Side-chain swaps in a minibinder against a methyltransferase

How does a small helical protein grip a surface that water already suits so well? Our target is a methyltransferase, and the site is largely loop, with acidic side chains and exposed backbone beside a few nonpolar groups. Whatever covers those polar atoms has to make up for the water it displaces.

The target sequence is: MTCARKPDEQRNAYDEYVTPEWCAEGLYDLIPFPEDWTYLEPCRNSASGVFYSRMPLGSAWGEIQEGVDYLNTEYNHVDCIITNPPYSLAREFVDKALKDADVVIMLLRLNFLESKTRFEWWLDNAPTTVITISKRPSFQSNGRTDGQAYAYFVWDKKNRLGLPPFMWLAPPEADLK

The 70-residue starting binder is: MDELQRKRLKRLMNWLDRANEAGKDLDKVEATVTRFLRALPEAAEDLAAFAAEKDNPVRRVVKEVAKRFQ

This is the structural model for those sequences.
């Protein structure tokens, strides 16, 4: 038996996901996010969340464990959303985020692209850029990975960032040595 | 201020100088500084000191906004 990983749905219900610092650092190294844009982090984890802490002070946010359920909260439109949404609600987060922002960036499993039941949805909602993460990240404090490939999925229909269709996020330099 | 707040303030100050060199819209400069100070009003003294070091259109805006939080 080669499959010893927890099912994806059980991970969302069982383990808290915390995006590794290097994943956020790498994104911000690749993309020069303007300081004068408005931002929203719908799943910030805390005031020190890895994406939220890199946004301008006073940026909008949501976090279910802090009593702010993104899917049931109305927000003013922002320039950019960046988040790691719950896996089981990824489609719903993307659907709402596309209404709430001009630029949407979601950290998702790479296999999110292969949903057969969403084929028609993908034809209307294809990301404009996919940034593959060259190392499988650990979302657990013990350093274990879930064996899945991840990417940043970017929806930027107005081309405000000017990104190419595919990019690669390098792992931390220490890991390459 | 904690370390994260200091890093954010440094990023804002660096951006303000680039905004002046680029001739950025002063209404956007005002909105950006106002948003920062609404969230961290204790930075007003630091921003006022920053604005006082030079005279340019962006620093005049920073000075005016910082007054509102002092």
């Amino acid at each position: 038996m080669t499959c010893a990983r927890k099912p994806d749905e059980q991970r969302n219900a069982y383990d808290e996901y915390v995006t590794p610092e290097w994943c956020a650092e790498g994104l911000y190294d690749l993309i020069p996010f303007p300081e004068d844009w408005t931002y929203l982090e719908p799943c910030r984890n805390s005031a020190s969340g890895v994406f939220y802490s890199r946004m301008p002070l006073g940026s909008a946010w949501g976090e279910i464990q802090e009593g702010v359920d993104y899917l049931n909260t109305e927000y003013n439109h922002v320039d950019c959303i960046i988040t790691n949404p719950p896996y089981s609600l990824a489609r719903e987060f993307v659907d709402k985020a596309l209404k709430d922002a001009d630029v949407v960036i979601m950290l998702l499993r790479l296999n999110f692209l292969e949903s057969k039941t969403r084929f028609e949805w993908w034809l209307d909602n294809a990301p404009t850029t996919v940034i593959t993460i060259s190392k499988r990240p650990s979302f657990q404090s013990n350093g274990r990975t879930d064996g899945q490939a991840y990417a940043y999925f970017v929806w930027d229909k107005k081309n405000r960032l000017g990104l190419p269709p595919f990019m690669w996020l390098a792992p931390p330099e220490a890991d390459l040595k | 201020m904690d370390e994260l707040q200091r890093k954010r303030l440094k990023r804002l100050m660096n951006w303000l100088d680039r905004a002046n060199e680029a001739g950025k819209d002063l209404d956007k400069v005002e909105a950006t500084v106002t948003r920062f100070l609404r969230a961290l009003p204790e930075a007003a003294e630091d921003l006022a000191a920053f604005a006082a070091e030079k005279d340019n259109p962006v620093r005049r805006v920073v000075k005016e906004v910082a007054k509102r939080f002092q």

Every structure and every effect on binding here comes from computation, with nothing measured at the bench.

In the starting model, the binder's first helix rests Leu4 on target Ser53 and Trp15 on target Glu35 and Asp36. Binder Arg8 hydrogen-bonds to the backbone of target Tyr52, Ser53 and Met55. From the second helix and the following loop, binder Phe36, Ala39 and Leu40 gather around target Leu57. Each round makes swaps in the best design so far, which we call the template, and is judged against it.

Round 1 combines Arg35Pro, Phe36Leu and Ala39Ser, and comes out far behind in the prediction. In the template, binder Arg35 hydrogen-bonds to the backbone of target Glu35 and Trp37, while the other two lie against target Leu57. The variant cannot be placed reliably. Proline cannot donate those bonds and may distort the second helix, though any of the swaps could contribute.

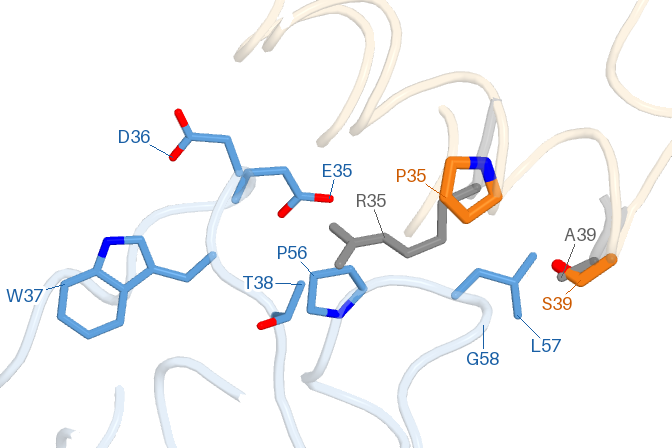
Arg35Pro and Ala39Ser are overlaid on the earlier pose near target Glu35, Trp37 and Leu57, with old side chains gray, new ones orange and target residues blue. Throughout, dashed lines are the polar contacts of just the one model drawn; a bond that most other predictions lack is treated as absent in the text.

Round 2 brings Arg8Ile, Lys28Ala and Ala39Leu, and predicted affinity is much lower. Isoleucine has no polar group to take over Arg8's bonds to the target backbone. Binder Lys28 only grazes target Asp36, and leucine at position 39 might crowd target Leu57. Without a dependable model of the complex, these causes remain guesses.

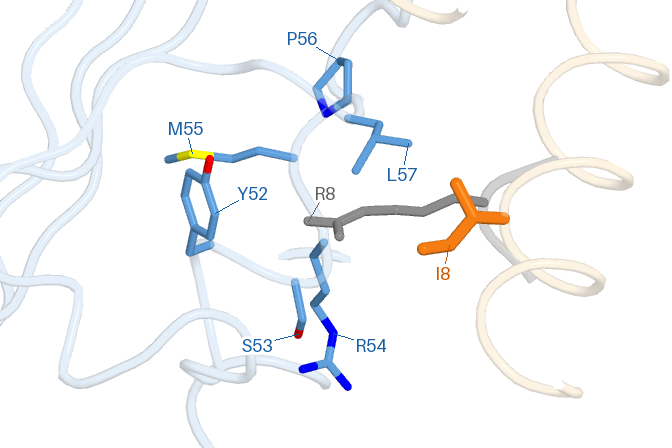
Arg8Ile is superimposed on the earlier pose beside target Tyr52, Ser53 and Met55.

Round 3 tries Leu4Phe alone, and predicted affinity is about unchanged. The leucine leans on target Ser53, whereas the phenylalanine finds no consistent partner, which suggests that this contact is worth little here. The template keeps its leucine.

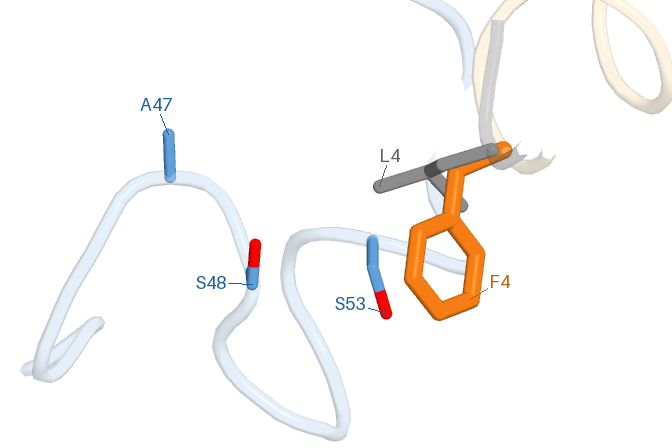
Leu4Phe appears with target Ala47, Ser48 and Ser53.

In round 4, Arg8Asn, Arg35Gln and Ala39Val are together predicted to weaken binding greatly. Both arginines reach the target backbone in the template. Amides can donate hydrogen bonds too, but these are shorter and uncharged, so they may fall short. Valine also adds bulk beside target Leu57, and the variant's placement is uncertain.

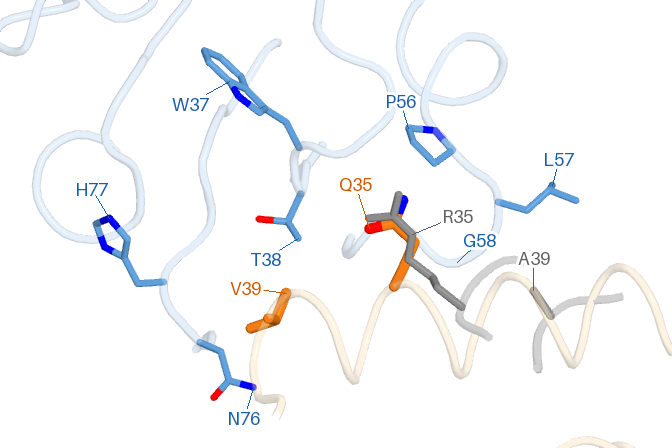
Arg35Gln and Ala39Val are shown with target Trp37, Pro56 and Leu57.

Round 5 joins Leu4Phe, Arg8Glu and Arg35Gln, and is far inferior by the score. No trustworthy arrangement emerges. Since Leu4Phe is neutral alone, suspicion falls on the arginine swaps. Glutamate in particular would offer a negative charge to backbone carbonyls that need a donor.

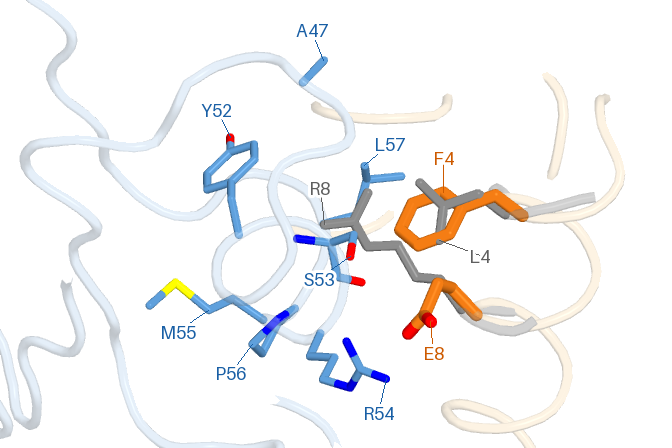
Arg8Glu and Leu4Phe are laid over the earlier pose near target Tyr52, Ser53 and Met55.

Round 6 makes one swap, Phe36Asn, and the design is predicted to bind far more tightly. Phenylalanine simply rests against target Leu57; asparagine keeps that contact and adds a hydrogen bond to its backbone, a plausible source of the gain.

The neighbors adjust as well. Binder Arg8 gains a bond to the backbone of target Pro56, and binder Arg11 to that of target Met55. Binder Arg35 trades its backbone bonds for contact with target Thr38, and binder Lys24 loses its salt bridge to target Asp36. This variant becomes the template.

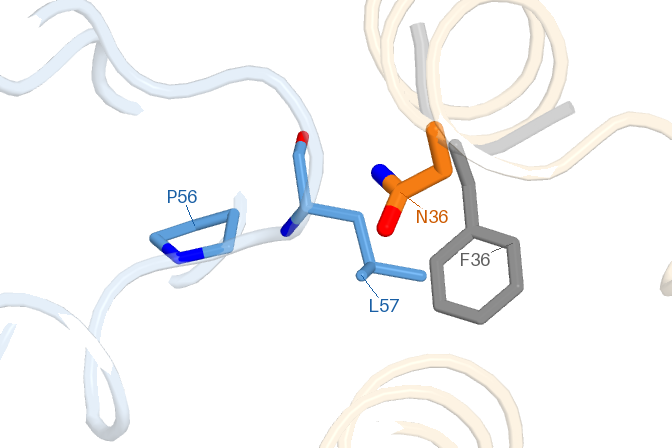
Phe36Asn is drawn beside target Pro56 and Leu57.

Round 7 introduces Gln5Asp, Leu12Lys and Lys28Gln, and predicted affinity is far lower. The original residues only brush target Leu57, Glu35 and Asp36, respectively, yet the variant has no well-defined position on the target. Such light contacts do not explain the loss.

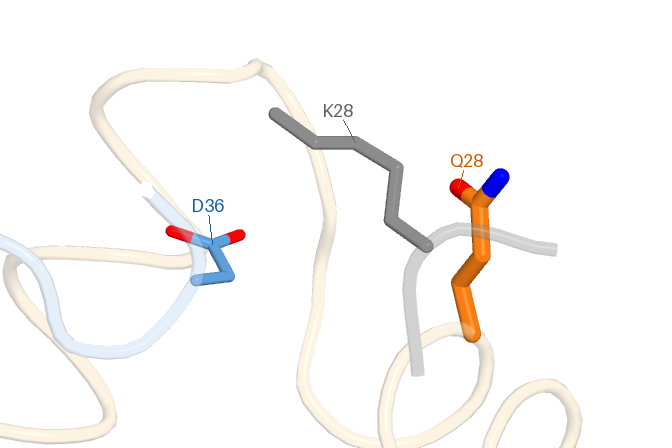
Lys28Gln is overlaid on the earlier pose next to target Asp36.

With Arg8Met, Leu12Tyr and Trp15Glu, round 8 comes out far behind in the prediction. The complex is too uncertain to read, so we reason from the template. Methionine cannot reproduce Arg8's backbone bonds, tyrosine adds bulk near target Glu35, and glutamate replaces a ring lying on target Glu35 and Asp36 with a charge they probably repel.

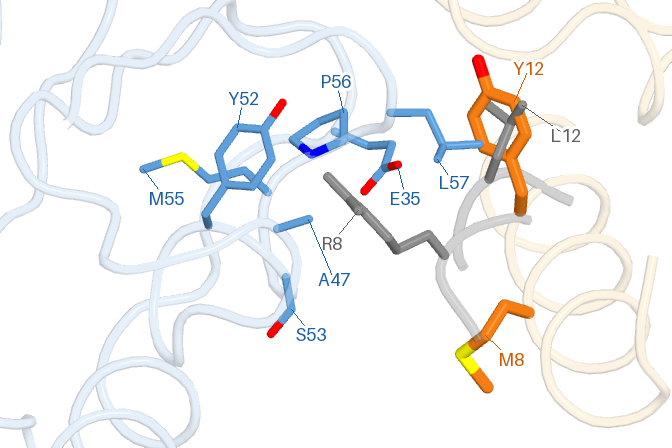
Arg8Met and Leu12Tyr are set on the earlier pose with target Glu35, Ser53 and Met55.

Round 9 combines Gln5Gly, Leu12Lys and Asn36Met, and is predicted to bind much more weakly. Methionine cannot make asparagine's side-chain bond to the backbone of target Leu57. The other two positions make only slight contact, although glycine may loosen the first helix. With no reliable placement, we cannot apportion the damage.

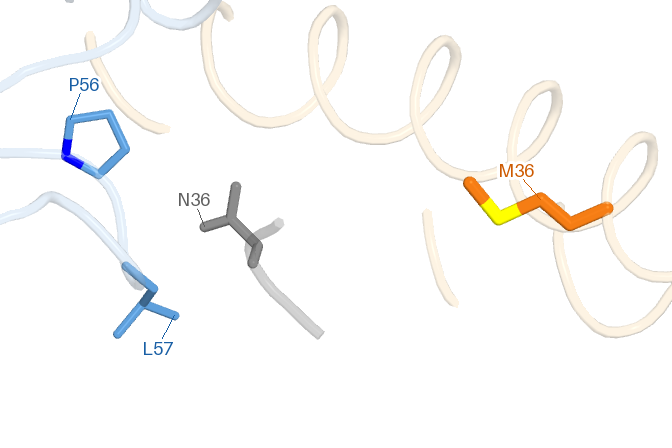
Asn36Met is superimposed on the earlier pose by target Pro56 and Leu57.

Round 10 tests Trp15Lys by itself, and it is far inferior by the score. A positive charge might seem a natural partner for target Glu35 and Asp36, but the model no longer settles on a binding arrangement. The broad tryptophan ring apparently supplies a surface that a thin, flexible chain cannot.

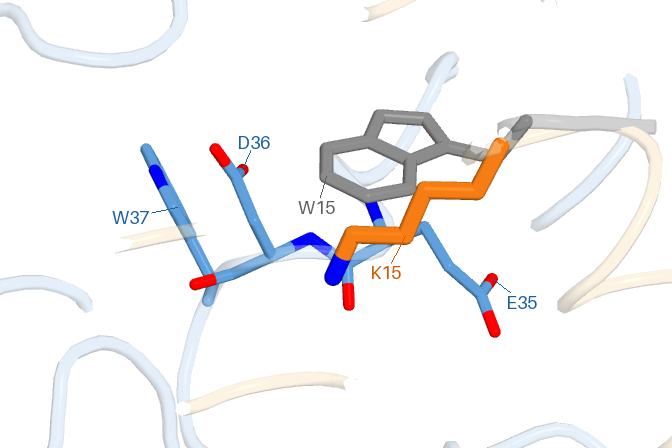
Trp15Lys is laid over the earlier pose near target Glu35, Asp36 and Trp37.

In round 11, Thr32Val is predicted to weaken binding sharply. This second-helix threonine just skims target Glu35 and Asp36, and valine is nearly the same shape, with a methyl in place of the hydroxyl. Even so, the binder's placement becomes doubtful. The contacts give no clear reason.

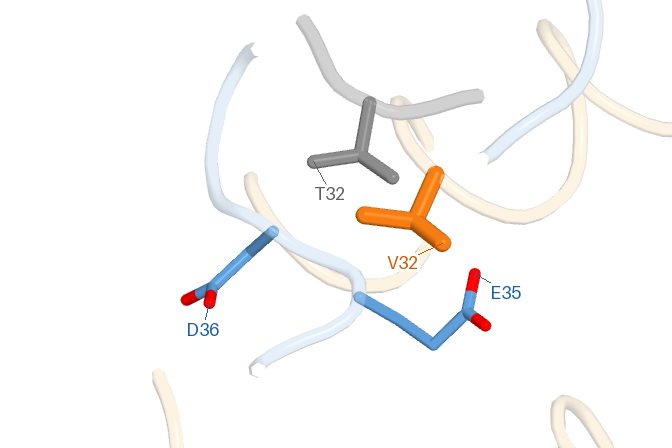
Thr32Val appears beside target Glu35 and Asp36.

Round 12 makes the swap Trp15His, and predicted affinity is much lower. Histidine still lies on target Glu35 and Asp36, and binder Lys24 regains its salt bridge. However, binder Arg8 and Asn36 lose their bonds to the backbone of target Pro56 and Leu57, respectively. Taken with the lysine result, this suggests that the large ring helps seat the whole binder.

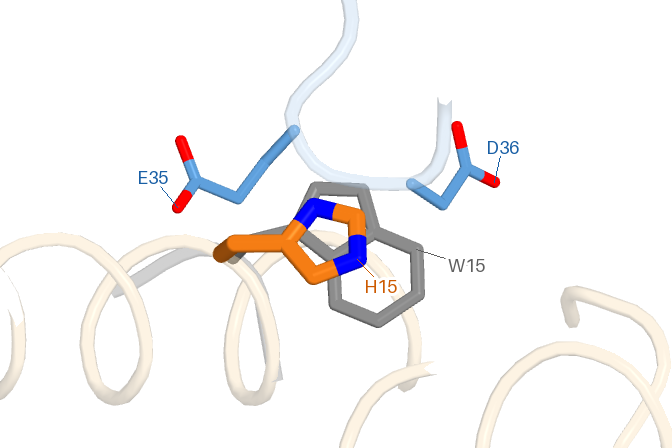
Trp15His is shown against target Glu35 and Asp36.

Round 13 brings Leu4Ile, Ala39Phe and Leu40Pro, and comes out far behind in the prediction. In this template, binder Leu4 touches target Ser48, while binder Ala39 and Leu40 meet target Leu57. A phenyl ring could overfill that spot and proline could reshape the binder's loop, but there is no dependable structure to check.

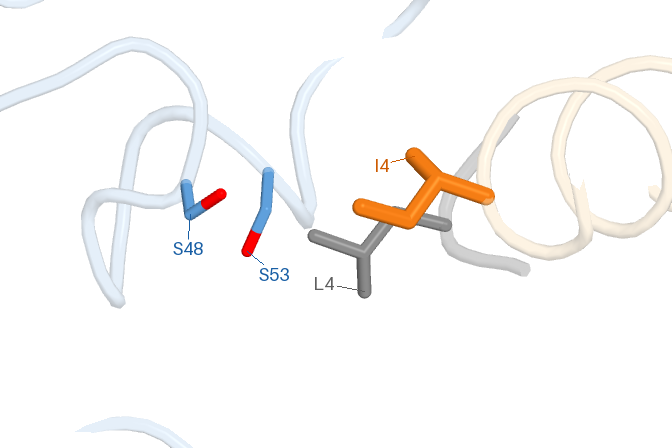
Leu4Ile is overlaid on the earlier pose with target Ser48 and Ser53.

Round 14 combines Thr32Val, Asn36Phe and Arg38Glu, and comes out ahead in the prediction. The binder shifts on the target. Its Val32 now sits against target Glu35 and Asp36, the restored Phe36 gives up asparagine's hold on target Leu57, and position 38 has no lasting contact before or after. Binder Leu4 moves from target Ser48 to Arg54, binder Lys7 forms a salt bridge with target Glu25, and binder Arg8 loses its bond to target Tyr52.

Notice that Thr32Val alone fares badly, and that Asn36Phe reverses an earlier gain. Their effects seem to depend on their company and on the pose, so no single swap earns the credit. All three pass into the template.

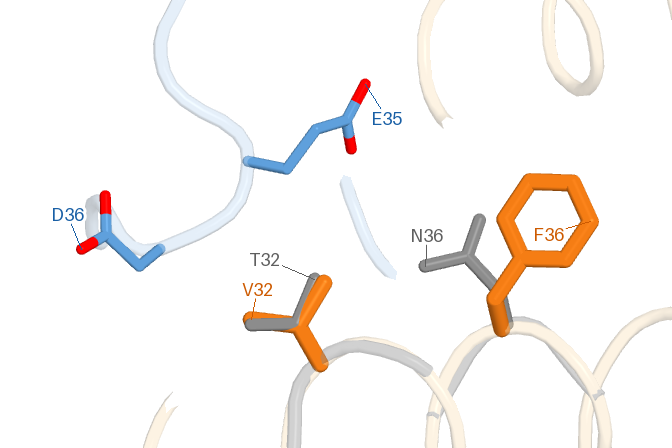
Thr32Val and Asn36Phe are drawn with target Glu35 and Asp36, with the old binder laid onto the new pose.

Round 15 tries Glu38Ser, and predicted affinity is higher. The glutamate, on the second helix, has no regular partner, and serine makes only glancing contact with target Leu57. Removing a negative charge near an acidic site may help, but the contacts alone do not account for the gain. Ser38 is carried forward.

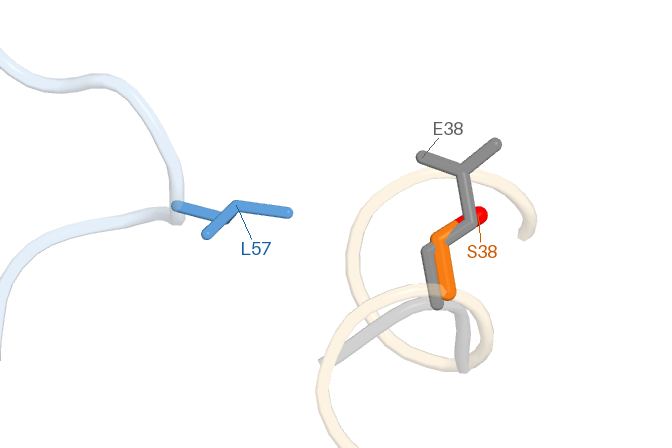
Glu38Ser appears near target Leu57.

In round 16, Leu4Lys, Leu12Ile and Lys63Arg give a design predicted to bind far more weakly. Binder Leu4 rests on target Arg54, where lysine could be repelled. Binder Leu12 lies against target Glu35, and isoleucine's different branching may fit less well. Position 63, on the fourth helix, has no stable contact to lose. The new geometry is unresolved.

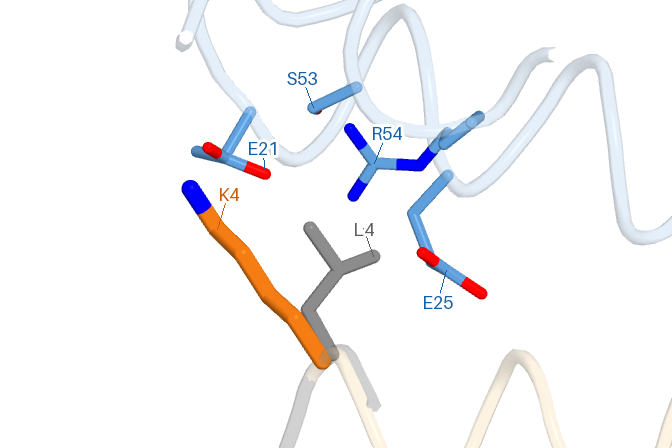
Leu4Lys is set on the earlier pose near target Glu25, Ser53 and Arg54.

Round 17 tests Lys28His, which is far inferior by the score. Lysine scarcely reaches target Asp36, while histidine both lies against it and hydrogen-bonds to it. The contacts therefore leave the result unexplained, a reminder that an added bond need not improve an interface.

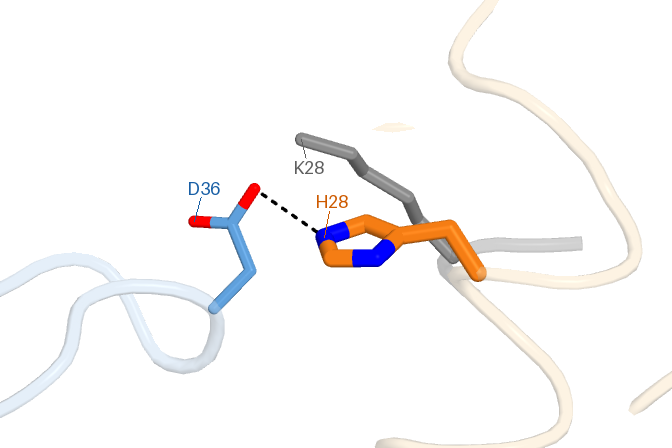
Lys28His is shown next to target Asp36.

Round 18 combines Leu4Glu, Arg8Lys and Arg11Leu, and is predicted to weaken binding greatly. Glutamate replaces a nonpolar contact with target Arg54. Lysine keeps Arg8's charge but lacks the forked group that bonds to the backbone of target Ser53 and Met55. Leucine relieves Arg11's closeness to the like-charged target Arg54, but forfeits its salt bridge to target Glu25. The variant has no convincing placement, and these effects cannot be separated.

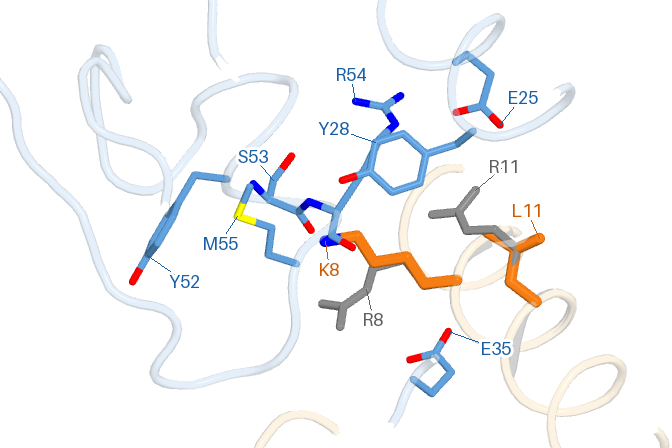
Arg8Lys and Arg11Leu are overlaid on the earlier pose with target Glu25, Tyr28, Ser53 and Met55.

The best design overall is thus the template from round 15. It differs from the start by Thr32Val and Arg38Ser, and its predicted affinity is far higher.

Its sequence is: MDELQRKRLKRLMNWLDRANEAGKDLDKVEAVVTRFLSALPEAAEDLAAFAAEKDNPVRRVVKEVAKRFQ

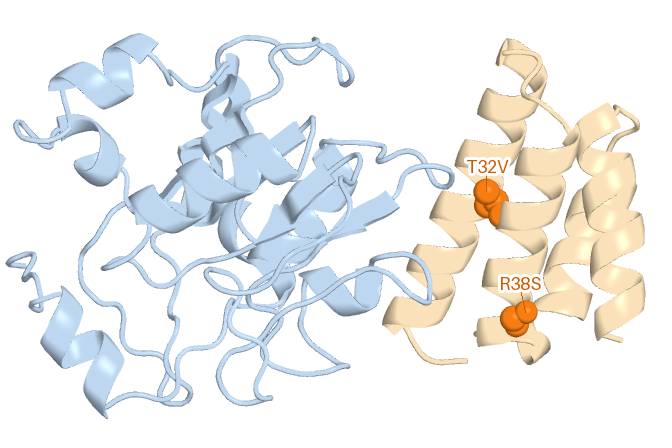
The final complex shows the target in pale blue and the binder in pale orange, with side chains that differ from the start as orange spheres.

So what does this target want from a binder? The predictions favor a large aromatic ring at binder position 15, spread over target Pro34, Glu35 and Asp36; neither lysine nor histidine can stand in for tryptophan. Binder Leu12 and Val32 add nonpolar surface against that loop, and binder Lys24 pairs with target Asp36. Valine is favored only in the company of other swaps and a shifted pose.

The predictions also favor arginines at binder positions 8 and 35, long donors that reach the target backbone, although neither is ever swapped alone. Binder Lys7 and Arg11 answer the charge of target Glu25, and the binder's small Ala39 fits against target Leu57. Serine is preferred to glutamate at binder position 38, while asparagine at 36 helps in the earlier pose but is absent from the best design.

By these predictions, the things to avoid are shrinking the tryptophan, placing histidine at binder position 28, and combinations that strip the arginines or put proline in or just after the second helix. Even a residue that hardly touches the target deserves to be tested in its own setting.